# Minibinder design against a Chlamydomonadales VHL beta domain-containing protein

The target was a von Hippel-Lindau disease tumour suppressor beta domain-containing protein from Chlamydomonadales: MEAPPEAASPPTCSWTDHTTGPTKLVIKNSSGKRVQLVWLSYDGADQIYNVLEDGQEAQQDTYSTHVWELRDEDGVRILQYAGPPAKLQVLQAGVSVVGLPPTPSAEAEQPPPGP

The starting design was a helical minibinder of 94 residues: GVKLSEEEKKELIKKLEEALEEVEKVMPKSSKRRFHVFQIKHAIKSIERGKSARLIKAMADDLALMQSFEKNEKAVEIFEEIIDMLEEIIEANQ

This is the structural model for those sequences.
Amino acid sequence: MEAPPEAASPPTCSWTDHTTGPTKLVIKNSSGKRVQLVWLSYDGADQIYNVLEDGQEAQQDTYSTHVWELRDEDGVRILQYAGPPAKLQVLQAGVSVVGLPPTPSAEAEQPPPGP
Amino acid sequence: GVKLSEEEKKELIKKLEEALEEVEKVMPKSSKRRFHVFQIKHAIKSIERGKSARLIKAMADDLALMQSFEKNEKAVEIFEEIIDMLEEIIEANQ
């Protein structure tokens, strides 16, 4: 039996609109191989942003309308992602996408108002 | 494509590279700074390759949005210079 891939994908290029806001991705490579982190430009051109060795994890500050792509070491797409904060983990067989809470609140970074 | 003479391209690229160096001086080392540096380098490459005015405008709009979330006042000033340079390219292509 054959099932076509039906995964909803983000647009194939980054964009900017009124919903655009800062976000953060956590990318973990647990695949046993190198993984490329690629940013897709506003015209769909791609640029390799980072290469993660097996076991490496990176935090990527970005924007919710920026489109990122994870590729294997041969440049084959594993996952395309844009949107809210998430952990993207490449496994030996497959990929995990788990939502993260919003960027830490001001209470974690701002001092309380003075007396 | 964007209409610039080779001399105009060289001058704008030089100014953008200077702005890039200033970003690295005024922003602390961080994932955010690295991404801003990457975006400015993307703009430089796009100018070198003669990419469309629509692409340059998209970069300027996105940088302006990034600027609006930036708390580092010196970085904000540098982003304004970069945006102004990109807007000059857009106007020259009109």
């Amino acid at each position: 039996m054959e099932a076509p891939p039906e995964a909803a994908s983000p647009p194939t290029c980054s964009w900017t609109d009124h919903t655009t806001g800062p976000t953060k991705l956590v990318i973990k490579n647990s695949s046993g191989k190198r993984v490329q982190l690629v940013w897709l430009s506003y015209d769909g051109a791609d640029q390799i942003y980072n290469v993660l060795e097996d076991g490496q994890e990176a935090q990527q500050d970005t924007y919710s309308t920026h489109v990122w792509e994870l590729r294997d070491e041969d440049g084959v797409r594993i996952l395309q992602y844009a949107g809210p904060p998430a952990k993207l983990q490449v496994l030996q067989a497959g990929v995990s996408v788990v939502g993260l809470p919003p960027t830490p609140s001001a209470e974690a970074e701002q001092p309380p108002p003075g007396p | 494509g964007v209409k610039l003479s080779e001399e105009e391209k060289k001058e704008l690229i030089k100014k953008l590279e200077e702005a890039l160096e200033e970003v690295e001086k005024v922003m602390p080392k961080s994932s955010k700074r690295r991404f801003h540096v990457f975006q400015i380098k993307h703009a430089i490459k796009s100018i070198e390759r003669g990419k469309s005015a629509r692409l340059i405008k998209a970069m300027a709009d996105d940088l302006a949005l990034m600027q609006s979330f930036e708390k580092n006042e010196k970085a904000v000033e540098i982003f304004e210079e970069i945006i102004d340079m990109l807007e000059e390219i857009i106007e020259a292509n009109q």

The target site combined strand residues, including Trp39, Gln47, Tyr49, Asp61, Tyr63 and Trp68, with loop residues such as Thr16, Tyr42, Asp43 and His66. Binder helix 2 lay mainly against the strands, and helix 3 mainly against the loops. All structures and binding outcomes here were computed, not measured.

Each variant was made from and compared with the incumbent, the best design up to that point. Mutations always refer to the binder.

## 1. F35Y + Q39I + H42Y

On binder helix 2, Phe35 sat among target Trp39, Tyr49, His66 and Trp68. Binder Gln39 hydrogen-bonded to target Tyr42, and binder His42 to target Ser41 and Gln47. The variant was predicted to bind more tightly and became the incumbent.

Binder Tyr35 kept its aromatic neighbours and added hydrogen bonds to target Trp39 and His66. Binder Ile39 lay against target Trp39, while binder Tyr42 retained the bond to target Ser41. A hydroxyl suited to this partly polar pocket may have helped, although the three contributions could not be separated.

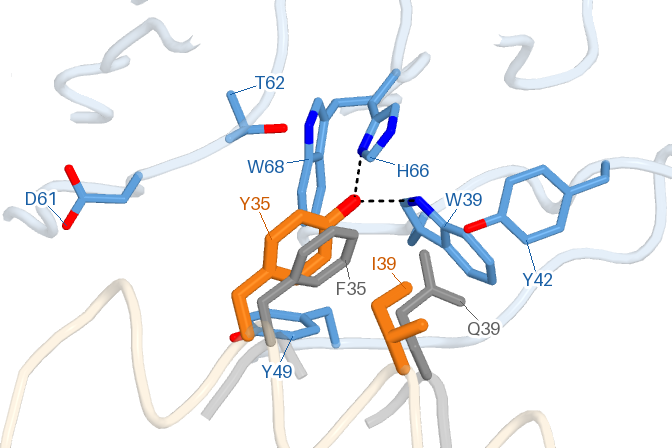
F35Y and Q39I near target Trp39, His66 and Trp68, with old side chains gray, new ones orange and target residues blue. These views use one predicted model apiece and draw its polar contacts as dashes; some don't hold up in repeat predictions, and the text doesn't count them.

## 2. K32G

Binder Lys32, on helix 2, rested against target Asp61 and hydrogen-bonded to it through the backbone. Predicted affinity fell. Glycine only grazed that aspartate, and binder Ser31 also lost a hydrogen bond to it. Glycine's flexibility probably loosened this end of the helix.

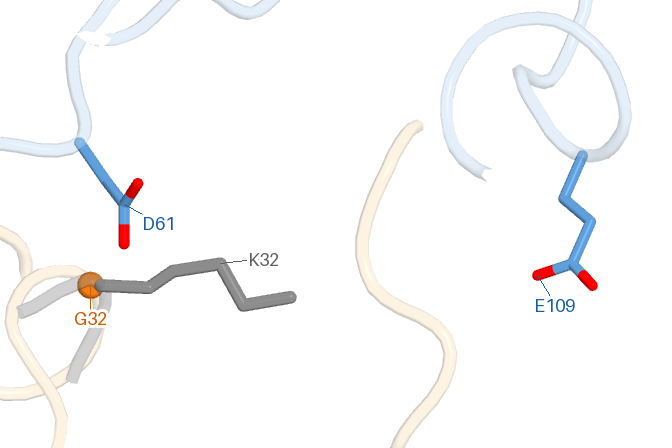
K32G with target Asp61 and Glu109.

## 3. S31N + L65Q

Binder Ser31 hydrogen-bonded to target Asp61 and the Gln59 backbone, while Leu65 on helix 3 contacted target Thr16 and Thr20. The pair gave a predicted loss. Binder Asn31 kept only the Gln59 bond, and binder Gln65 bonded to the backbone of target Asp17 and Thr20. Those new bonds may not have compensated for releasing target Asp61.

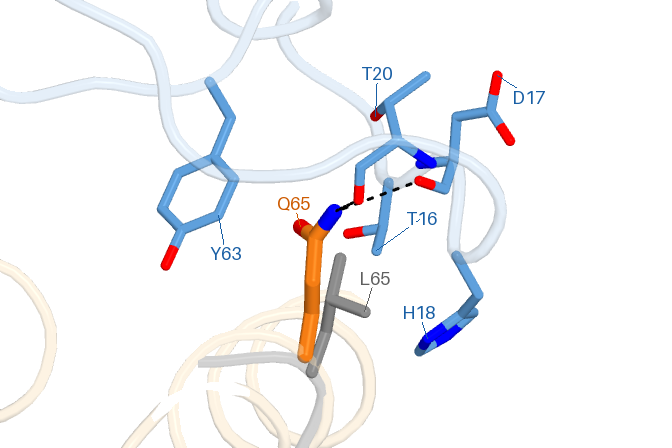
L65Q with target Thr16, Asp17, Thr20 and Tyr63.

## 4. F38Y + L55E

Binder Phe38, on helix 2, lay against target Trp39, Gln47 and Tyr49, and Leu55 on helix 3 against target Tyr42 and Asp43. The predicted loss was large, and no reliable complex emerged. The added hydroxyl may have lacked room, or the glutamate may have been repelled by target Asp43.

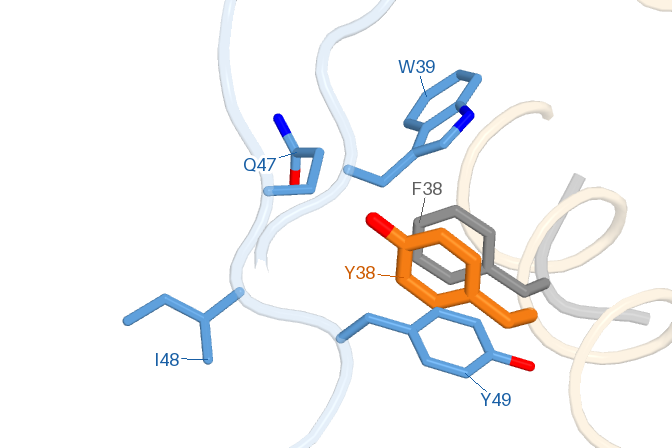
F38Y, overlaid on the incumbent's pose, with target Trp39, Gln47 and Tyr49.

## 5. F38Y + L65R

The same substitution of binder Phe38, beside target Trp39 and Tyr49, was paired with a change at binder Leu65, beside target Thr16 and Thr20. This variant was predicted to bind far more weakly, and its placement was uncertain. Two such results cast suspicion on F38Y, though it was never tested alone.

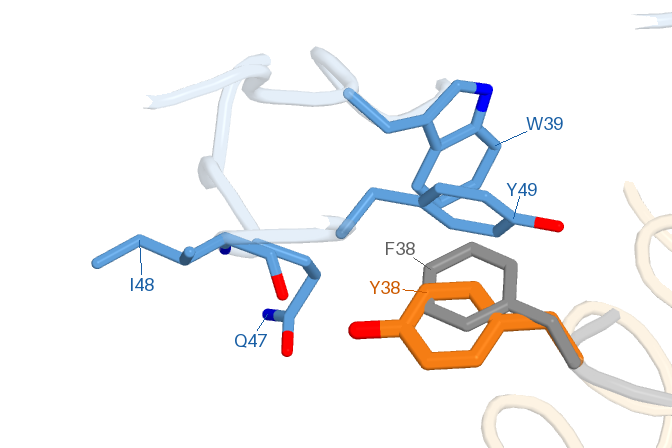
F38Y, superimposed on the incumbent's pose, with target Trp39, Gln47, Ile48 and Tyr49.

## 6. Y35L + Y42H

Binder Tyr35 hydrogen-bonded to target Trp39 and His66, and binder Tyr42 contacted target Trp39, Ser41 and Gln47. Predicted affinity was essentially unchanged, so the incumbent stayed.

Binder Leu35 lost both hydroxyl bonds but still touched target Thr62 and Trp68, and binder His42 kept the bond to target Ser41. New contacts from binder Ser31 to target Gln60, and from binder Met66 to target His66, may have offset the losses.

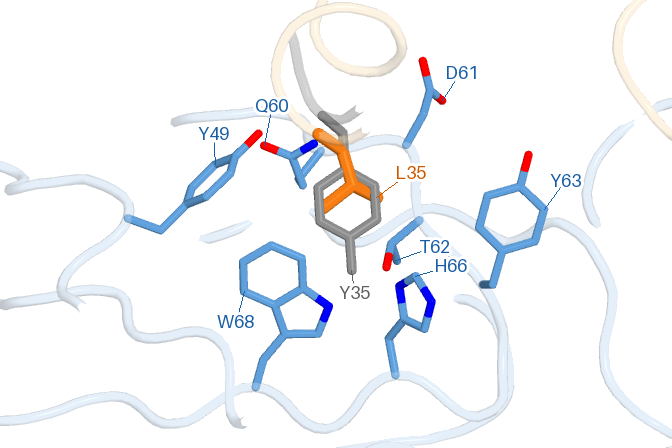
Y35L with target Tyr49, Thr62, His66 and Trp68.

## 7. L65H

Binder Leu65 leaned on the target loop carrying Thr16 and Thr20. Histidine made no clear difference to predicted binding and was not kept. It hydrogen-bonded to target Thr16 and the Asp17 backbone while still touching Thr20, suggesting an even trade of hydrophobic contact for polar bonds.

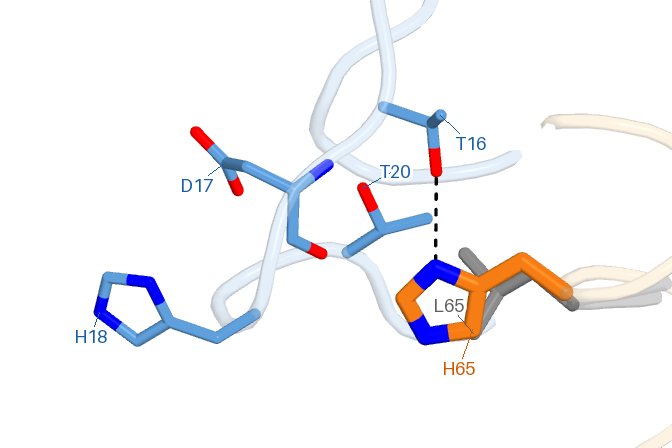
L65H with target Thr16, Asp17, His18 and Thr20.

## 8. Y35W + F69W

Binder Tyr35 occupied the aromatic pocket around target Trp39 and His66, and Phe69 on helix 3 covered target Gly21 and Pro22. With two tryptophans, predicted affinity was lower. Both reached target Tyr63, but binder Trp35 lacked the tyrosine's hydroxyl bonds. Since the variant with leucine had tolerated their absence, crowding seemed the likelier explanation.

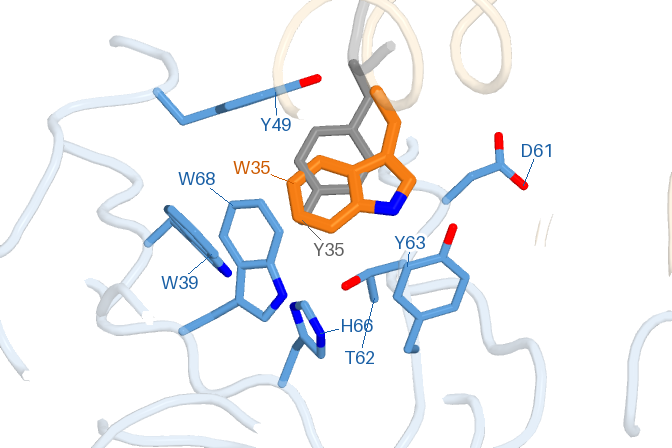
Y35W with target Trp39, Tyr49, Tyr63, His66 and Trp68.

## 9. Y42S + F69N

Binder Tyr42 rested on target Trp39, Ser41 and Gln47, and binder Phe69 on target Gly21 and Pro22. Replacing both brought a large predicted loss, with no dependable binding mode. Small polar side chains probably could not cover the surfaces that the two rings had buried.

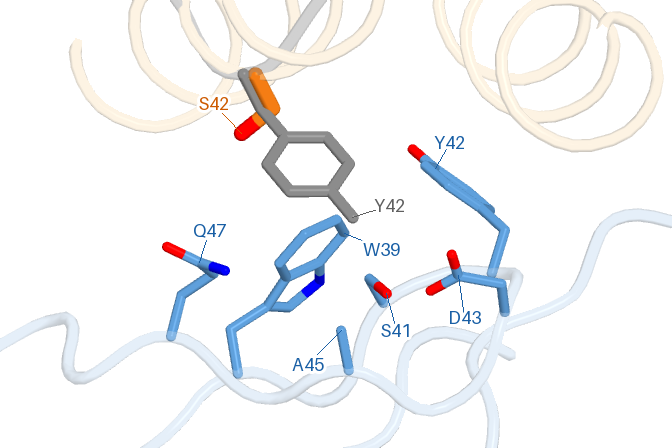
Y42S, overlaid on the incumbent's pose, with target Trp39, Ser41 and Gln47.

## 10. I39M + K51E + D61G

Binder Ile39 contacted target Trp39, binder loop residue Lys51 lay near target Asp43, and binder Asp61 on helix 3 brushed target Thr16. Predicted affinity dropped sharply.

Binder Met39 lost the tryptophan contact, Glu51 put a negative charge beside target Asp43, and Gly61 made no lasting contact. Poorer packing, repulsion and a glycine-weakened helix could each have contributed.

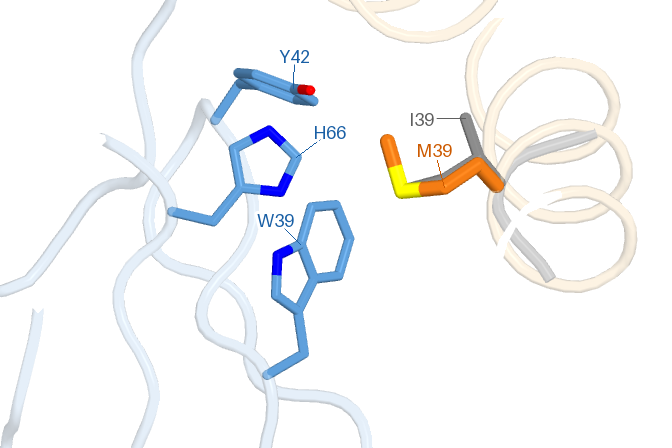
I39M with target Trp39, Tyr42 and His66.

## 11. L55Y + D62L

On helix 3, binder Leu55 touched target Tyr42 and Asp43, while binder Asp62 hydrogen-bonded to target Thr16, Tyr42 and His66. The variant was predicted to bind much more weakly and could not be placed reliably. Leucine cannot accept those three bonds, a plausible cause, though the bulkier binder Tyr55 may also have interfered.

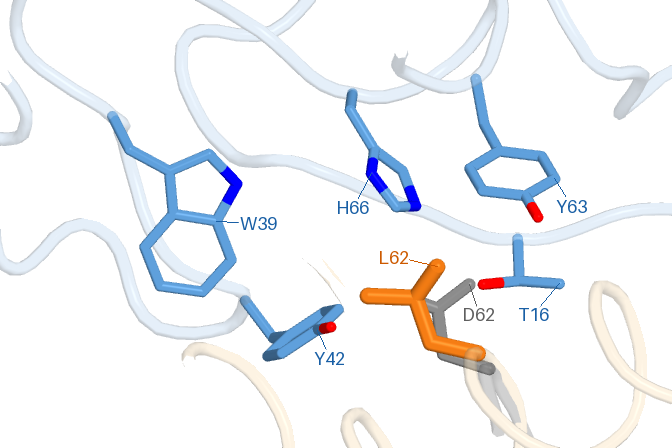
D62L, superimposed on the incumbent's pose, with target Thr16, Tyr42 and His66.

## 12. R34W

Binder Arg34, on helix 2, lay against target Tyr49. This single mutation produced a large predicted loss and left the binding orientation unresolved. A broad, rigid indole may not have fitted there, but no contacts were available to confirm this.

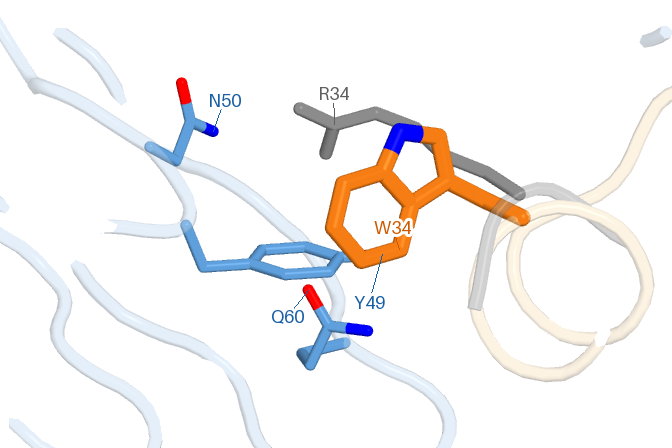
R34W, overlaid on the incumbent's pose, with target Tyr49, Asn50 and Gln60.

## 13. R34A + A58L + D62Q

Binder Arg34 contacted target Tyr49, binder Ala58 on helix 3 sat against target Tyr42, and binder Asp62 bridged target Thr16, Tyr42 and His66. Predicted affinity was far lower.

The binder shifted, and its Ala34 scarcely reached target Tyr49. Binder Leu58 and Gln62 both lost target Tyr42, although the glutamine kept the other two hydrogen bonds. These longer side chains may have displaced helix 3.

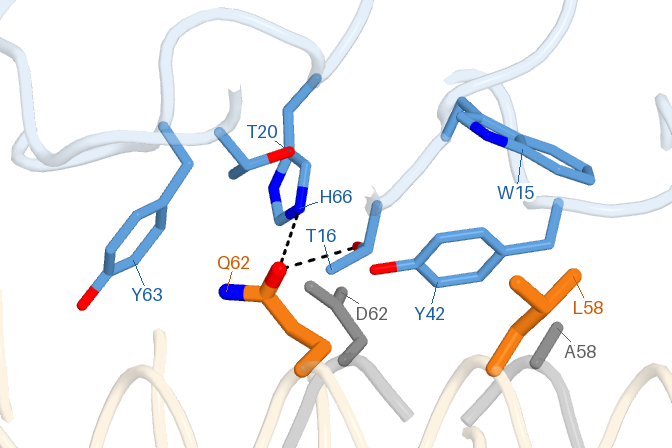
D62Q and A58L with target Thr16, Tyr42 and His66.

## 14. F38M

Binder Phe38 filled the space beside target Trp39, Gln47 and Tyr49. Methionine caused a large predicted loss. It touched the same three residues, so local contacts did not explain the result, although binder Ser31 and Lys32 lost some contact with target Asp61. A flat, rigid ring may have braced helix 2 better than a flexible chain.

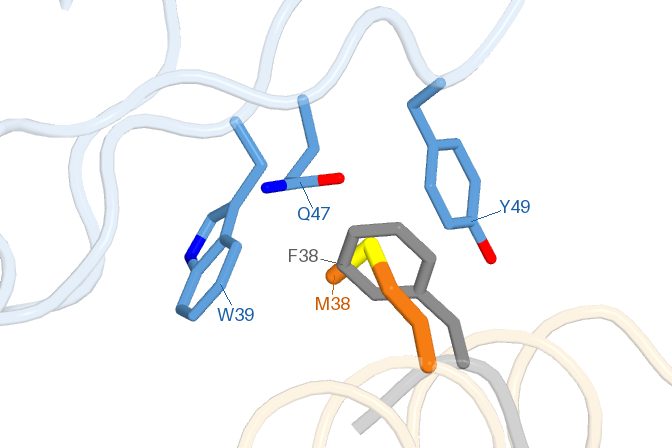
F38M with target Trp39, Gln47 and Tyr49.

## 15. L65H + E87D

Binder Leu65 contacted target Thr16 and Thr20, whereas Glu87 on helix 4 had no persistent target partner. Together the mutations gave a predicted gain, making this variant the incumbent.

Binder His65 hydrogen-bonded to target Thr16, and binder Lys51 formed a salt bridge with target Asp43, while binder Ser31 lost several contacts. L65H alone had been neutral and binder Asp87 stayed off the interface, so any effect of E87D was presumably indirect.

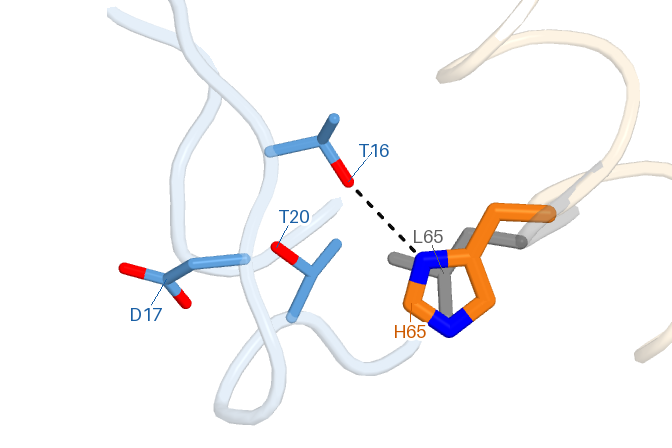
L65H with target Thr16, Asp17 and Thr20.

## 16. S31Y + M66V + S68W

Binder Ser31 hydrogen-bonded to target Asp61. On helix 3, binder Met66 contacted target Tyr63 and His66, and binder Ser68 skimmed target Pro112. The variant was predicted to bind far more weakly, with no trustworthy pose. Two large rings replacing serines may have clashed, and valine is both shorter than methionine and less suited to helices.

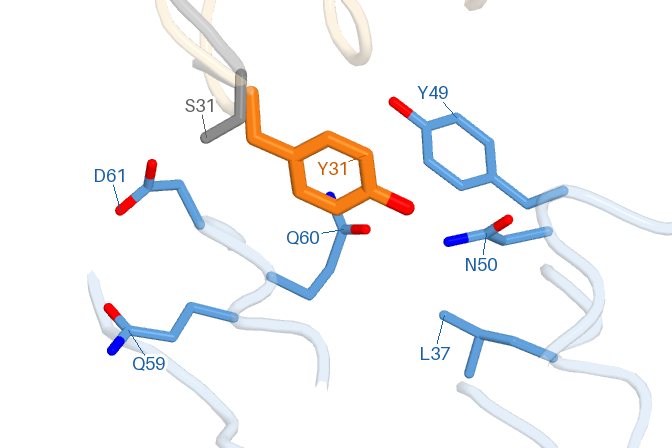
S31Y, superimposed on the incumbent's pose, with target Tyr49, Gln59 and Asp61.

## 17. R34I

In the incumbent, binder Arg34 made only glancing contact with target Tyr49. Predicted affinity rose with isoleucine, and the mutation was kept. Binder Ile34 touched that tyrosine just as lightly, leaving the gain unexplained by contacts.

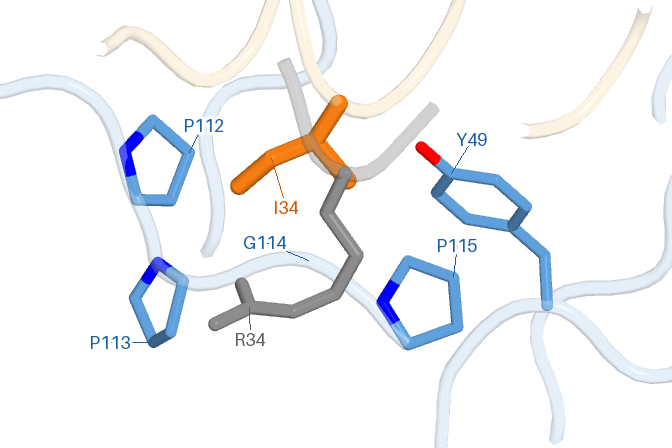
R34I with target Tyr49 and Pro112 to Pro115.

## The resulting design

The best design carried R34I + F35Y + Q39I + H42Y + L65H + E87D. Its modelled interface was confident, and it was predicted to bind far more tightly than the starting design.

Its sequence was: GVKLSEEEKKELIKKLEEALEEVEKVMPKSSKRIYHVFIIKYAIKSIERGKSARLIKAMADDLAHMQSFEKNEKAVEIFEEIIDMLDEIIEANQ

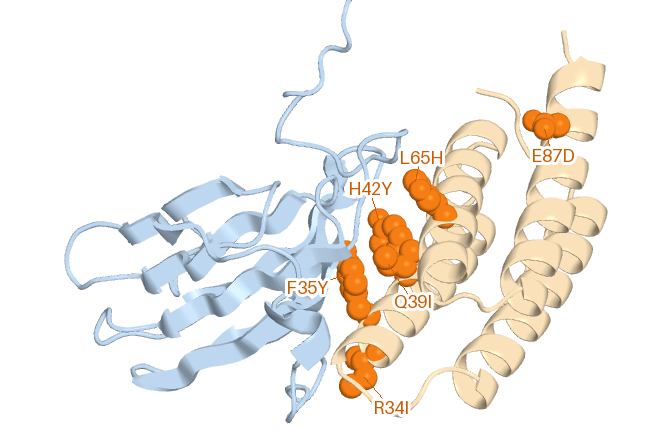
The final complex, with the target pale blue, the binder pale orange and side chains that differ from the start as orange spheres.

## What the predictions favored

On helix 2, the predictions favored aromatic and hydrophobic side chains around target Trp39 and Tyr49. Binder Phe38 had the clearest support, since even methionine was a poor substitute. Binder Tyr35, Ile39 and Tyr42 worked as a set, although leucine at 35 with histidine at 42 did about as well. At binder position 34, isoleucine was preferred to arginine.

Helix 3 paired polar bonding with packing. Binder Asp62 linked target Thr16, Tyr42 and His66, with binder Leu55, Met59, Met66 and Phe69 covering the surrounding surface, and position 65 accepted leucine or histidine. At the edges, binder Ser31 and Lys32 engaged target Asp61, and binder Lys51 complemented target Asp43.

The predictions argued directly against glycine at binder position 32, tryptophan at 34 and methionine at 38. Evidence from combined mutations also discouraged tyrosine at 38, acidic residues near target Asp43, replacing binder Asp62, enlarging binder Ser31, and small polar residues at binder positions 42 and 69.